Designing a nanobody against a HicB family antitoxin

The target is a bacterial type II toxin-antitoxin system HicB family antitoxin: MKVTSYFEGTYPNITRWLTHGWIEIGEDEYSESFIRALDEGGMVWEGESSYKTIDQALQDLEAGLEAIIEDFGI

The starting nanobody, numbered sequentially along its chain, is: EVQLVESGGGLVQPGGSLRLSCAASGVTSSFYSMGWFRQAPGKGREFVATHEVYGDRSRTNYADSVKGRFTISRDNAGNSVYLQMNSLRAEDTAVYYCLFRSWYRGSSGPLDLYWGQGTQVTVSS

Predicted complex (target, then binder):
């Protein structure tokens, strides 16, 4: 049985990415970005330093992950 | 294009030490990682350690299975990383691969990912 949440429907690439790696939201000692995608090998994608809303940050990550999911074969 | 050359593998007794080297050429980014994965016969490729460069800052990460025994470092002159492996155990036997990876920064370039050819480490009495 597949249970589809609002998040999965709105952010399918983020949902798929989370089967492989993780994301970070907020300040970081090493990166100036507000939102990032990572796996065990480190940083894979990073966004802008700030966004007006959390939804805008997630939308940027969602778009950024499209090529990464294709490259990684996820 | 980045090219990687690993060296330093060999046969060693349990409790011994080895130092692996990975020399990179063609690196043009200040935002990248270099690190080590390993693959034992019949198993998948496993993360070992990474050295991440964020401009003039850096950090290291280790797999839990090697913490306290392995140390990753980078030379001051540039683009070589080293893996000092102490207190080696039979389960450390594997082909060790160097990995170079840069990452996407917003709309900046695609992910660059390069693997070395591998160097064999064998821990046996």
């Amino acid at each position: 049985m597949k249970v589809t949440s609002y998040f999965e429907g709105t952010y399918p690439n983020i949902t798929r990415w989370l089967t492989h790696g993780w994301i970070e939201i907020g300040e970081d000692e090493y990166s100036e970005s507000f939102i990032r995608a990572l796996d065990e090998g480190g940083m894979v994608w990073e966004g802008e330093s700030s966004y007006k809303t959390i939804d805008q940050a997630l939308q940027d990550l969602e778009a950024g992950l499209e090529a990464i999911i294709e490259d990684f074969g996820i | 294009e980045v090219q990687l050359v690993e060296s330093g593998g060999g046969l060693v007794q349990p409790g011994g030490s080895l130092r692996l080297s990975c020399a990179a050429s063609g690196v043009t980014s200040s935002f990248y990682s270099m690190g080590w994965f390993r693959q034992a016969p019949g198993k998948g490729r496993e993360f070992v350690a990474t050295h991440e460069v964020y401009g003039d800052r850096s950090r290291t990460n280790y797999a839990d299975s090697v913490k306290g025994r392995f140390t990753i470092s980078r030379d001051n002159a540039g683009n070589s990383v080293y893996l000092q492996m102490n207190s080696l155990r039979a389960e450390d036997t594997a082909v060790y691969y160097c990995l170079f990876r840069s990452w996407y920064r917003g709309s900046s370039g695609p992910l660059d990912l390069y693997w070395g050819q591998g160097t064999q480490v064998t821990v046996s009495s």

All structures and binding outcomes here are computational predictions, and none has been measured.

Q: The binder's CDR3 residue Leu111 rests against target Phe72, while its neighbour Asp112 has no steady contact. What do L111V and D112P do together?

A: The modelled interaction gets weaker, and no reliable pose emerges. A shorter side chain and a rigid proline may disturb the loop, but their effects cannot be separated.

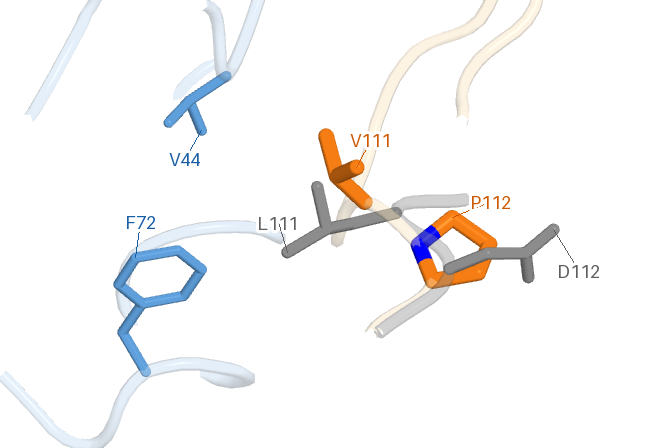
L111V and D112P, overlaid on the earlier pose near target Val44 and Phe72, with old side chains gray, new ones orange and target residues blue. Throughout, dashed lines are the polar contacts of just the one model drawn; only those that persist from model to model count as bonds in the text.

Q: In CDR2, Tyr54 packs against target Tyr30 and Met43, and Arg59 against Tyr30. How do Y54I and R59V fare?

A: The variant scores below the baseline and cannot be placed with confidence. Shortening both residues may leave Tyr30 too little cover.

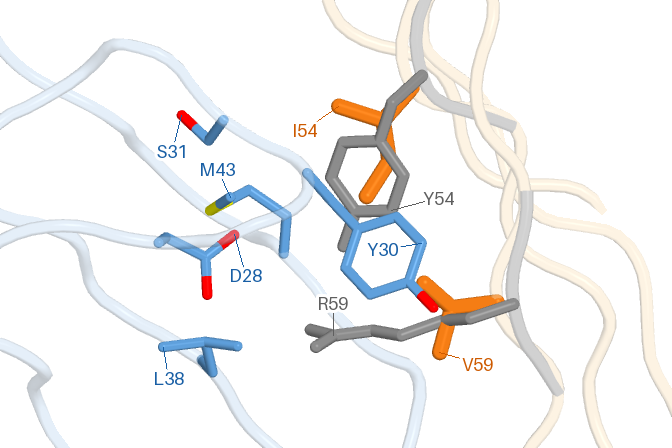
Y54I and R59V, overlaid on the earlier pose near target Tyr30, Ser31 and Met43.

Q: What if Y54R alone replaces the ring touching target Tyr30 and Met43?

A: It is predicted to bind more tightly and becomes the baseline. Arg54 lies against target Tyr30 and Ser31 and forms a salt bridge with Glu46, plausibly suiting this acidic surface. Binder Glu52 gains hydrogen bonds to Tyr30 and the Met43 backbone, and binder Thr50 meets Gly41.

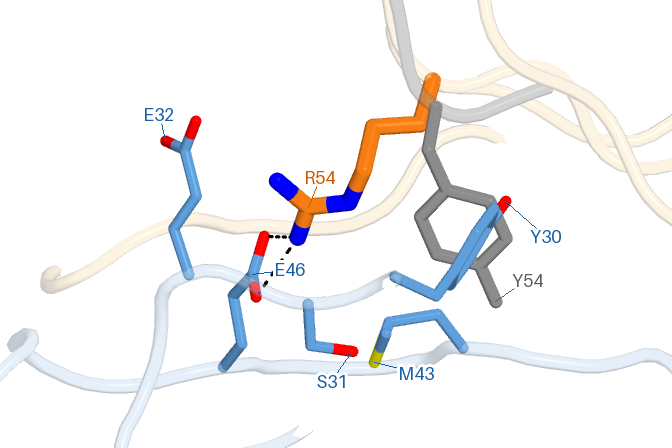
Y54R beside target Tyr30, Ser31 and Glu46.

Q: CDR2's Arg57 hydrogen-bonds to the backbone of target Glu29 and Tyr30, and both it and Arg59 lean on Tyr30. What follows from R57N and R59H?

A: The pair scores below the baseline. Asn57 keeps the packing without the hydrogen bonds, and His59 has no steady contact, probably for lack of reach. The binder's Glu52 bond to Tyr30 and Arg54 salt bridge also disappear.

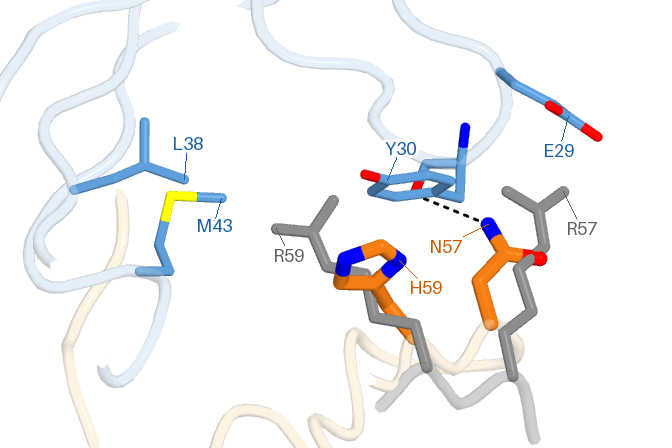
R57N and R59H near target Glu29 and Tyr30.

Q: CDR2's Glu52 hydrogen-bonds to target Tyr30 and the Met43 backbone, while CDR3's Gly109 grazes Ala67 and Ile68. What happens with E52L and G109F?

A: Predicted binding weakens. Leu52 packs against Met43 but cannot make side-chain hydrogen bonds, and Phe109 only brushes target Asp71. A new salt bridge from binder Arg59 to target Glu24 apparently does not compensate.

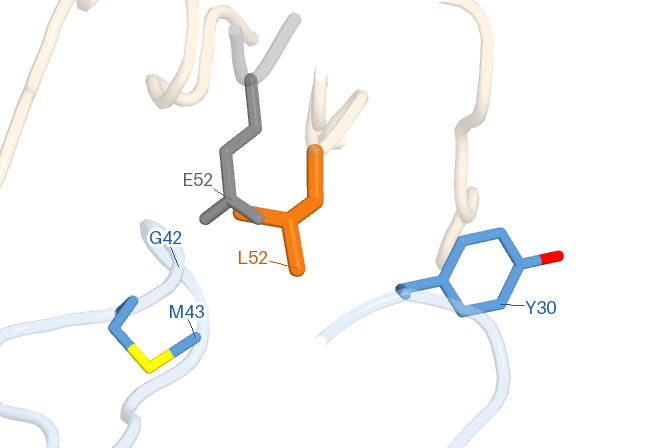
E52L beside target Tyr30, Gly42 and Met43.

Q: Binder Arg57 and Arg59 both touch target Tyr30, with Arg57 also bonding to the backbone there. How do hydrophobic replacements, R57L and R59I, compare?

A: The modelled interaction gets much weaker. Leu57 retains only packing, Ile59 loses steady contact, and the binder's Glu52 bond to Tyr30 and Arg54 salt bridge vanish again. This target loop seems to need more than a greasy partner.

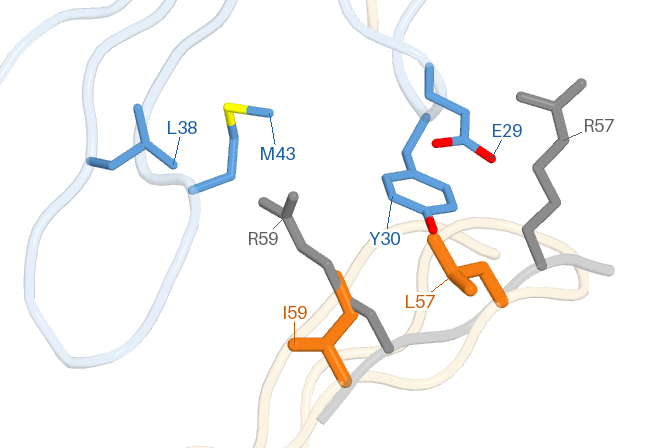
R57L and R59I near target Glu29 and Tyr30.

Q: Binder Leu111 now packs against target Val44 and Phe72, and its backbone bonds to Asp71. What does L111F change?

A: It scores about level with the baseline and is not kept. Phe111 retains only the Phe72 contact, so the ring appears tolerated without adding anything.

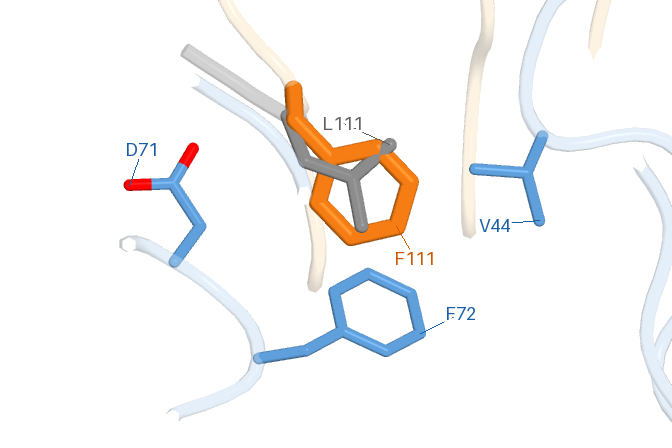
L111F near target Val44, Asp71 and Phe72.

Q: CDR3's Arg101 forms a salt bridge with target Asp39 and hydrogen-bonds to the Gly41 and Gly42 backbone. CDR2's Ser58 skims Tyr30. What do S58I and R101Y do?

A: The variant scores far below the baseline, with no dependable pose. Tyrosine cannot supply arginine's charge, a likely cause, although Ile58 may contribute.

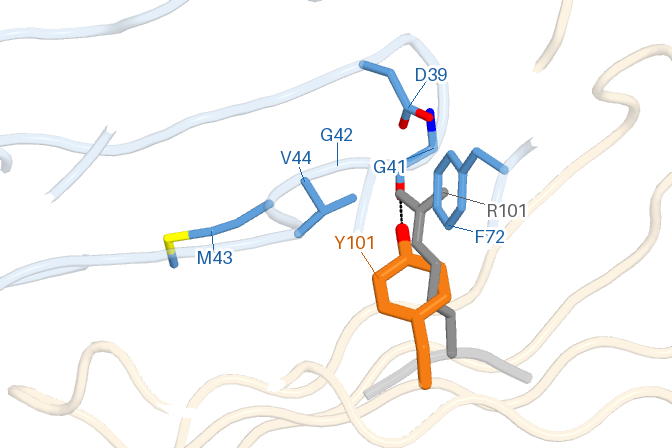
R101Y near target Asp39, Gly41 and Gly42.

Q: CDR3's Trp103 covers target Met43 and Val44 and hydrogen-bonds to Glu46. What if W103Y joins R57L, at the arginine bonded to the target's Glu29 and Tyr30 backbone?

A: The design is predicted to bind more weakly. Both new residues keep their packing but lose the hydrogen bonds, and either loss could matter.

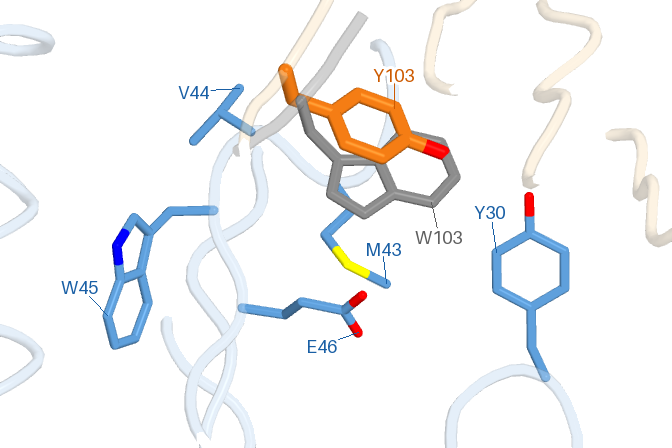
W103Y beside target Met43, Val44 and Glu46.

Q: What does R101G do alone, removing the side chain that engages target Asp39, Gly41 and Gly42?

A: The modelled interaction becomes far weaker, and the pose is uncertain. This step isolates Arg101, which probably anchors the binder by pairing with the acid while donating hydrogen bonds to the glycine turn.

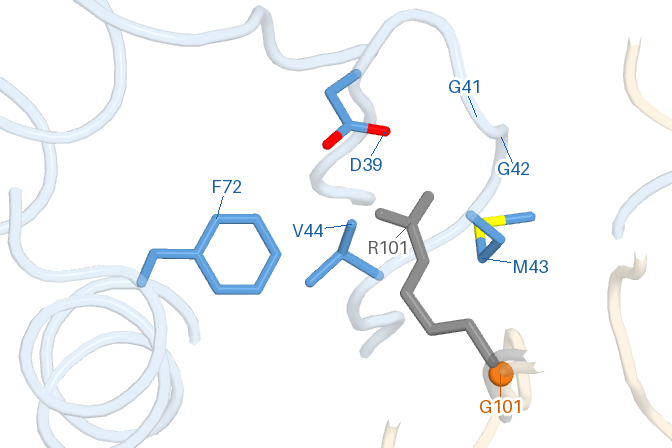
R101G, overlaid on the earlier pose near target Asp39, Gly41 and Gly42.

Q: CDR3's Gly106 makes a backbone-to-backbone hydrogen bond with target Glu46. What is the effect of G106R?

A: It scores below the baseline, although Arg106 keeps that bond and adds a salt bridge to target Glu48. The contacts do not explain this; perhaps the loop needs glycine's flexibility.

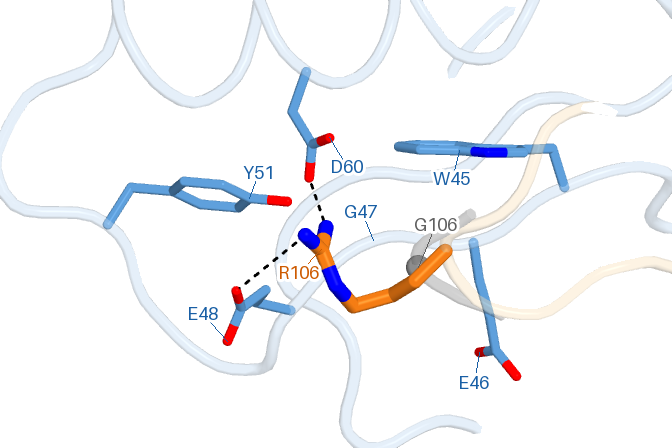
G106R near target Glu46 and Glu48.

Q: Binder Trp103 engages target Met43, Val44 and Glu46, whereas CDR3's Leu113 has no steady partner. How do W103A and L113Y fare?

A: The modelled interaction gets weaker and the pose shifts. Tyr113 hydrogen-bonds to target Asp71, but Ala103 loses contact, and binder Glu52 and Arg57 lose hydrogen bonds. The large ring may help hold the binder in position.

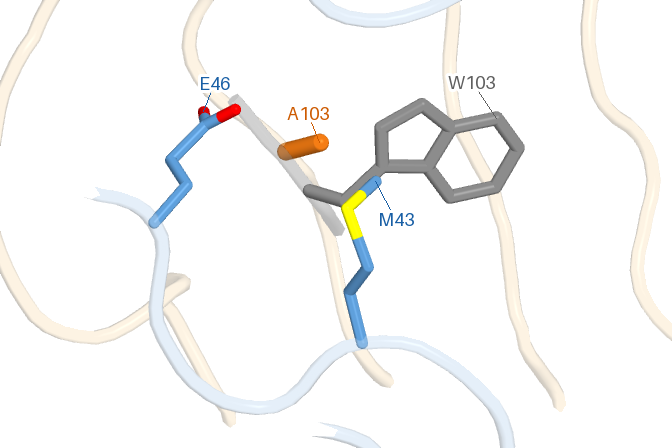
W103A near target Met43 and Glu46, with the old binder overlaid on the new pose.

Q: Binder Arg54 touches target Tyr30 and Ser31 and pairs with Glu46, while Leu113 remains unengaged. What comes of R54I and L113R?

A: The pair scores above the baseline and replaces it. Ile54 keeps the packing without the salt bridge. Arg113 forms a salt bridge and a backbone hydrogen bond with target Asp71 and lies against Phe72. That hold on the target's helix may outweigh the losses, which include binder Glu52's bond to Tyr30, though neither substitution is isolated.

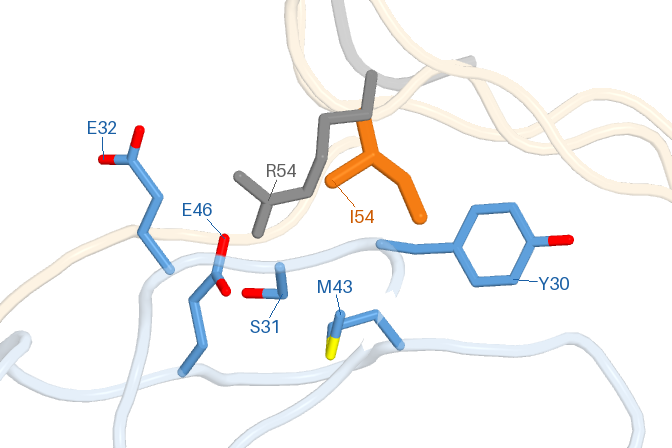
R54I near target Tyr30, Ser31 and Glu46.

Q: Binder Arg57 still bonds to the target's Glu29 backbone and rests on Tyr30. What does R57G do?

A: It is predicted to bind more weakly. Gly57 makes no steady contact, suggesting that the arginine contributes in its own right.

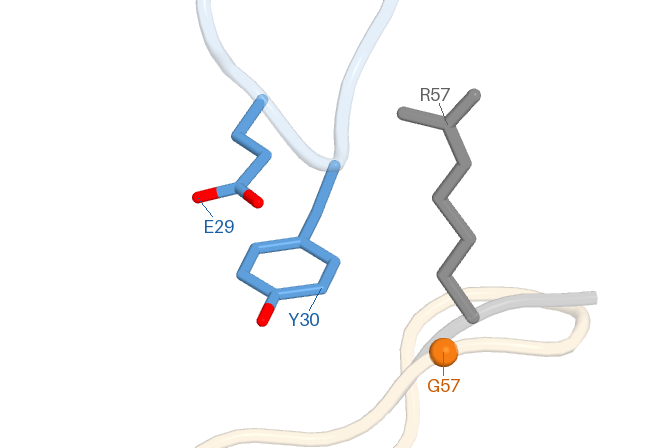
R57G beside target Glu29 and Tyr30.

Q: CDR2's Thr50 packs and hydrogen-bonds at target Gly41, and binder Arg113 holds Asp71 and Phe72. What about T50S with R113W?

A: The variant scores below the baseline. Ser50 preserves threonine's contacts, while Trp113 touches both helix residues but loses the salt bridge and hydrogen bond. Those losses are the likelier cause, although binder Arg101 also loosens its hold on the glycine turn.

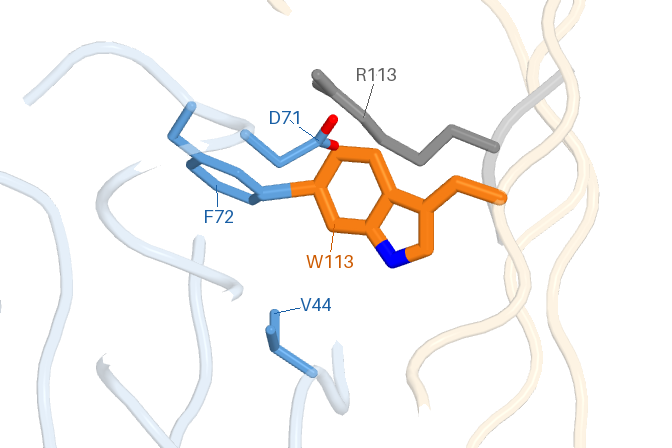
R113W near target Asp71 and Phe72.

Q: Binder Trp103 packs along target Met43, Val44 and Glu46 and hydrogen-bonds to Glu46, while Gly106 bonds through its backbone to Trp45 and Glu46. What do W103F and G106A do?

A: The modelled interaction weakens. Phe103 packs similarly but lacks tryptophan's ring NH donor, and Ala106 loses steady contact. Either change could be responsible.

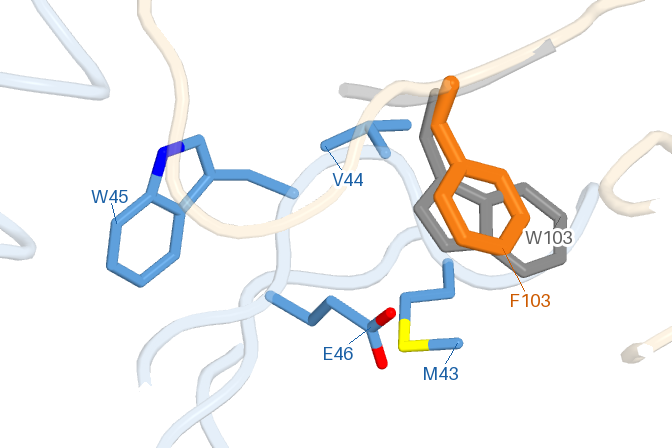
W103F beside target Met43, Val44 and Glu46.

Q: Binder Asp112 has no steady target contact. What does D112P do alone?

A: Predicted binding is essentially unchanged, so the baseline stays. Pro112 also has no steady partner, and gains and losses elsewhere seem to cancel. Proline is evidently tolerated in this design.

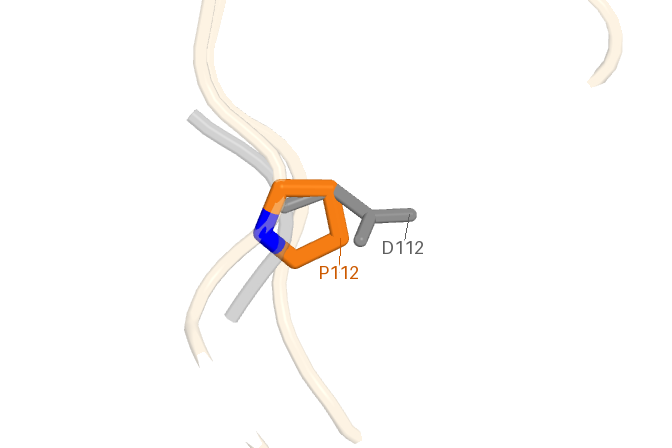
D112P, with no target residue close enough to draw.

Q: Binder Arg101 forms a salt bridge with target Asp39, and CDR3's Arg105 forms one with Glu46. What follows from R101Q and R105E?

A: The design is predicted to bind far more weakly. Gln101 hydrogen-bonds to Asp39 but lacks a charge, and Glu105 puts a negative charge beside Glu46. Binder Arg113 also loses its salt bridge. Lost attraction and added repulsion probably combine.

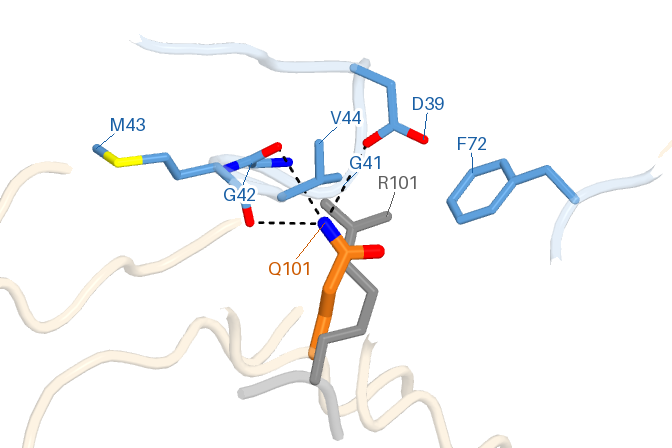
R101Q near target Asp39, Gly42 and Met43.

Q: CDR1's Phe31 grazes target Glu46, which binder Arg105 both packs against and pairs with. How do F31L and R105V fare?

A: The modelled interaction gets stronger, and both are kept. Leu31 still only grazes Glu46, Val105 packs there without a salt bridge, and binder Pro110 gains contact with target Asp71. The charge at 105 thus seems dispensable, but the contacts do not clearly explain the gain or assign it to either substitution.

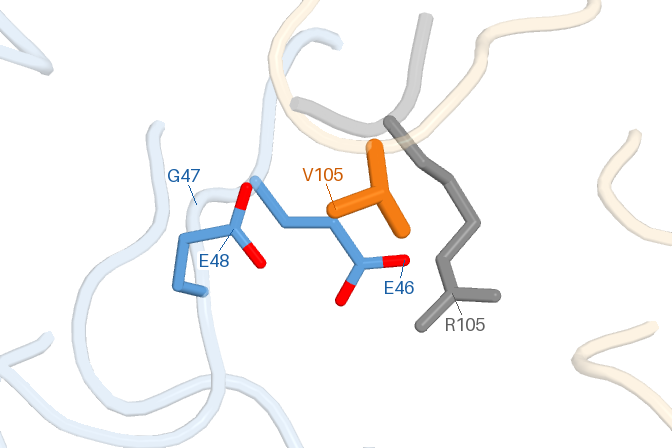
R105V near target Glu46, Gly47 and Glu48.

The best design carries F31L, Y54I, R105V and L113R. It has a confidently predicted interface and scores far above the start: EVQLVESGGGLVQPGGSLRLSCAASGVTSSLYSMGWFRQAPGKGREFVATHEVIGDRSRTNYADSVKGRFTISRDNAGNSVYLQMNSLRAEDTAVYYCLFRSWYVGSSGPLDRYWGQGTQVTVSS

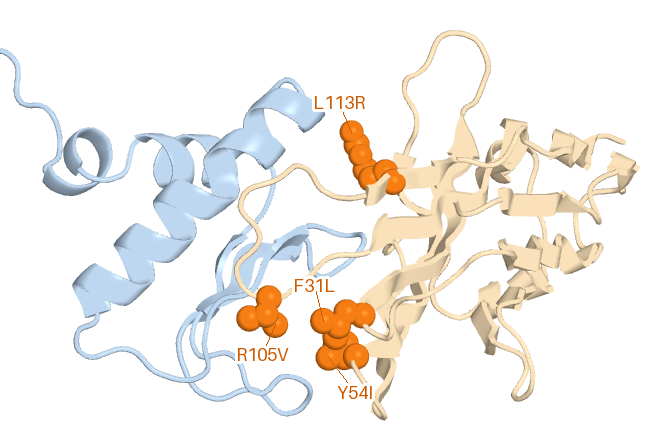
The final complex, with the target pale blue, the binder pale orange and side chains that differ from the start as orange spheres.

The predictions favor a binder that places positive charge selectively on this acidic target. Arginine at binder position 101, facing target Asp39 and the glycine turn, has the clearest support, and arginine at 113 appears to suit Asp71 and Phe72. Around target Tyr30, they favor long arginines at 57 and probably 59, with isoleucine acceptable at 54 and Glu52 bonding to the target's Met43 backbone.

Along the target's Met43 to Glu46 stretch, the favored arrangement is Trp103 for packing and hydrogen bonding, with Gly106 for backbone pairing. Valine serves at 105, and leucine or phenylalanine at 111 covers target Phe72. The predictions argue against removing the charge at 101, shortening Arg57, adding a side chain at 106 and, less certainly, placing an acid beside target Glu46. An extra salt bridge alone does not guarantee tighter predicted binding.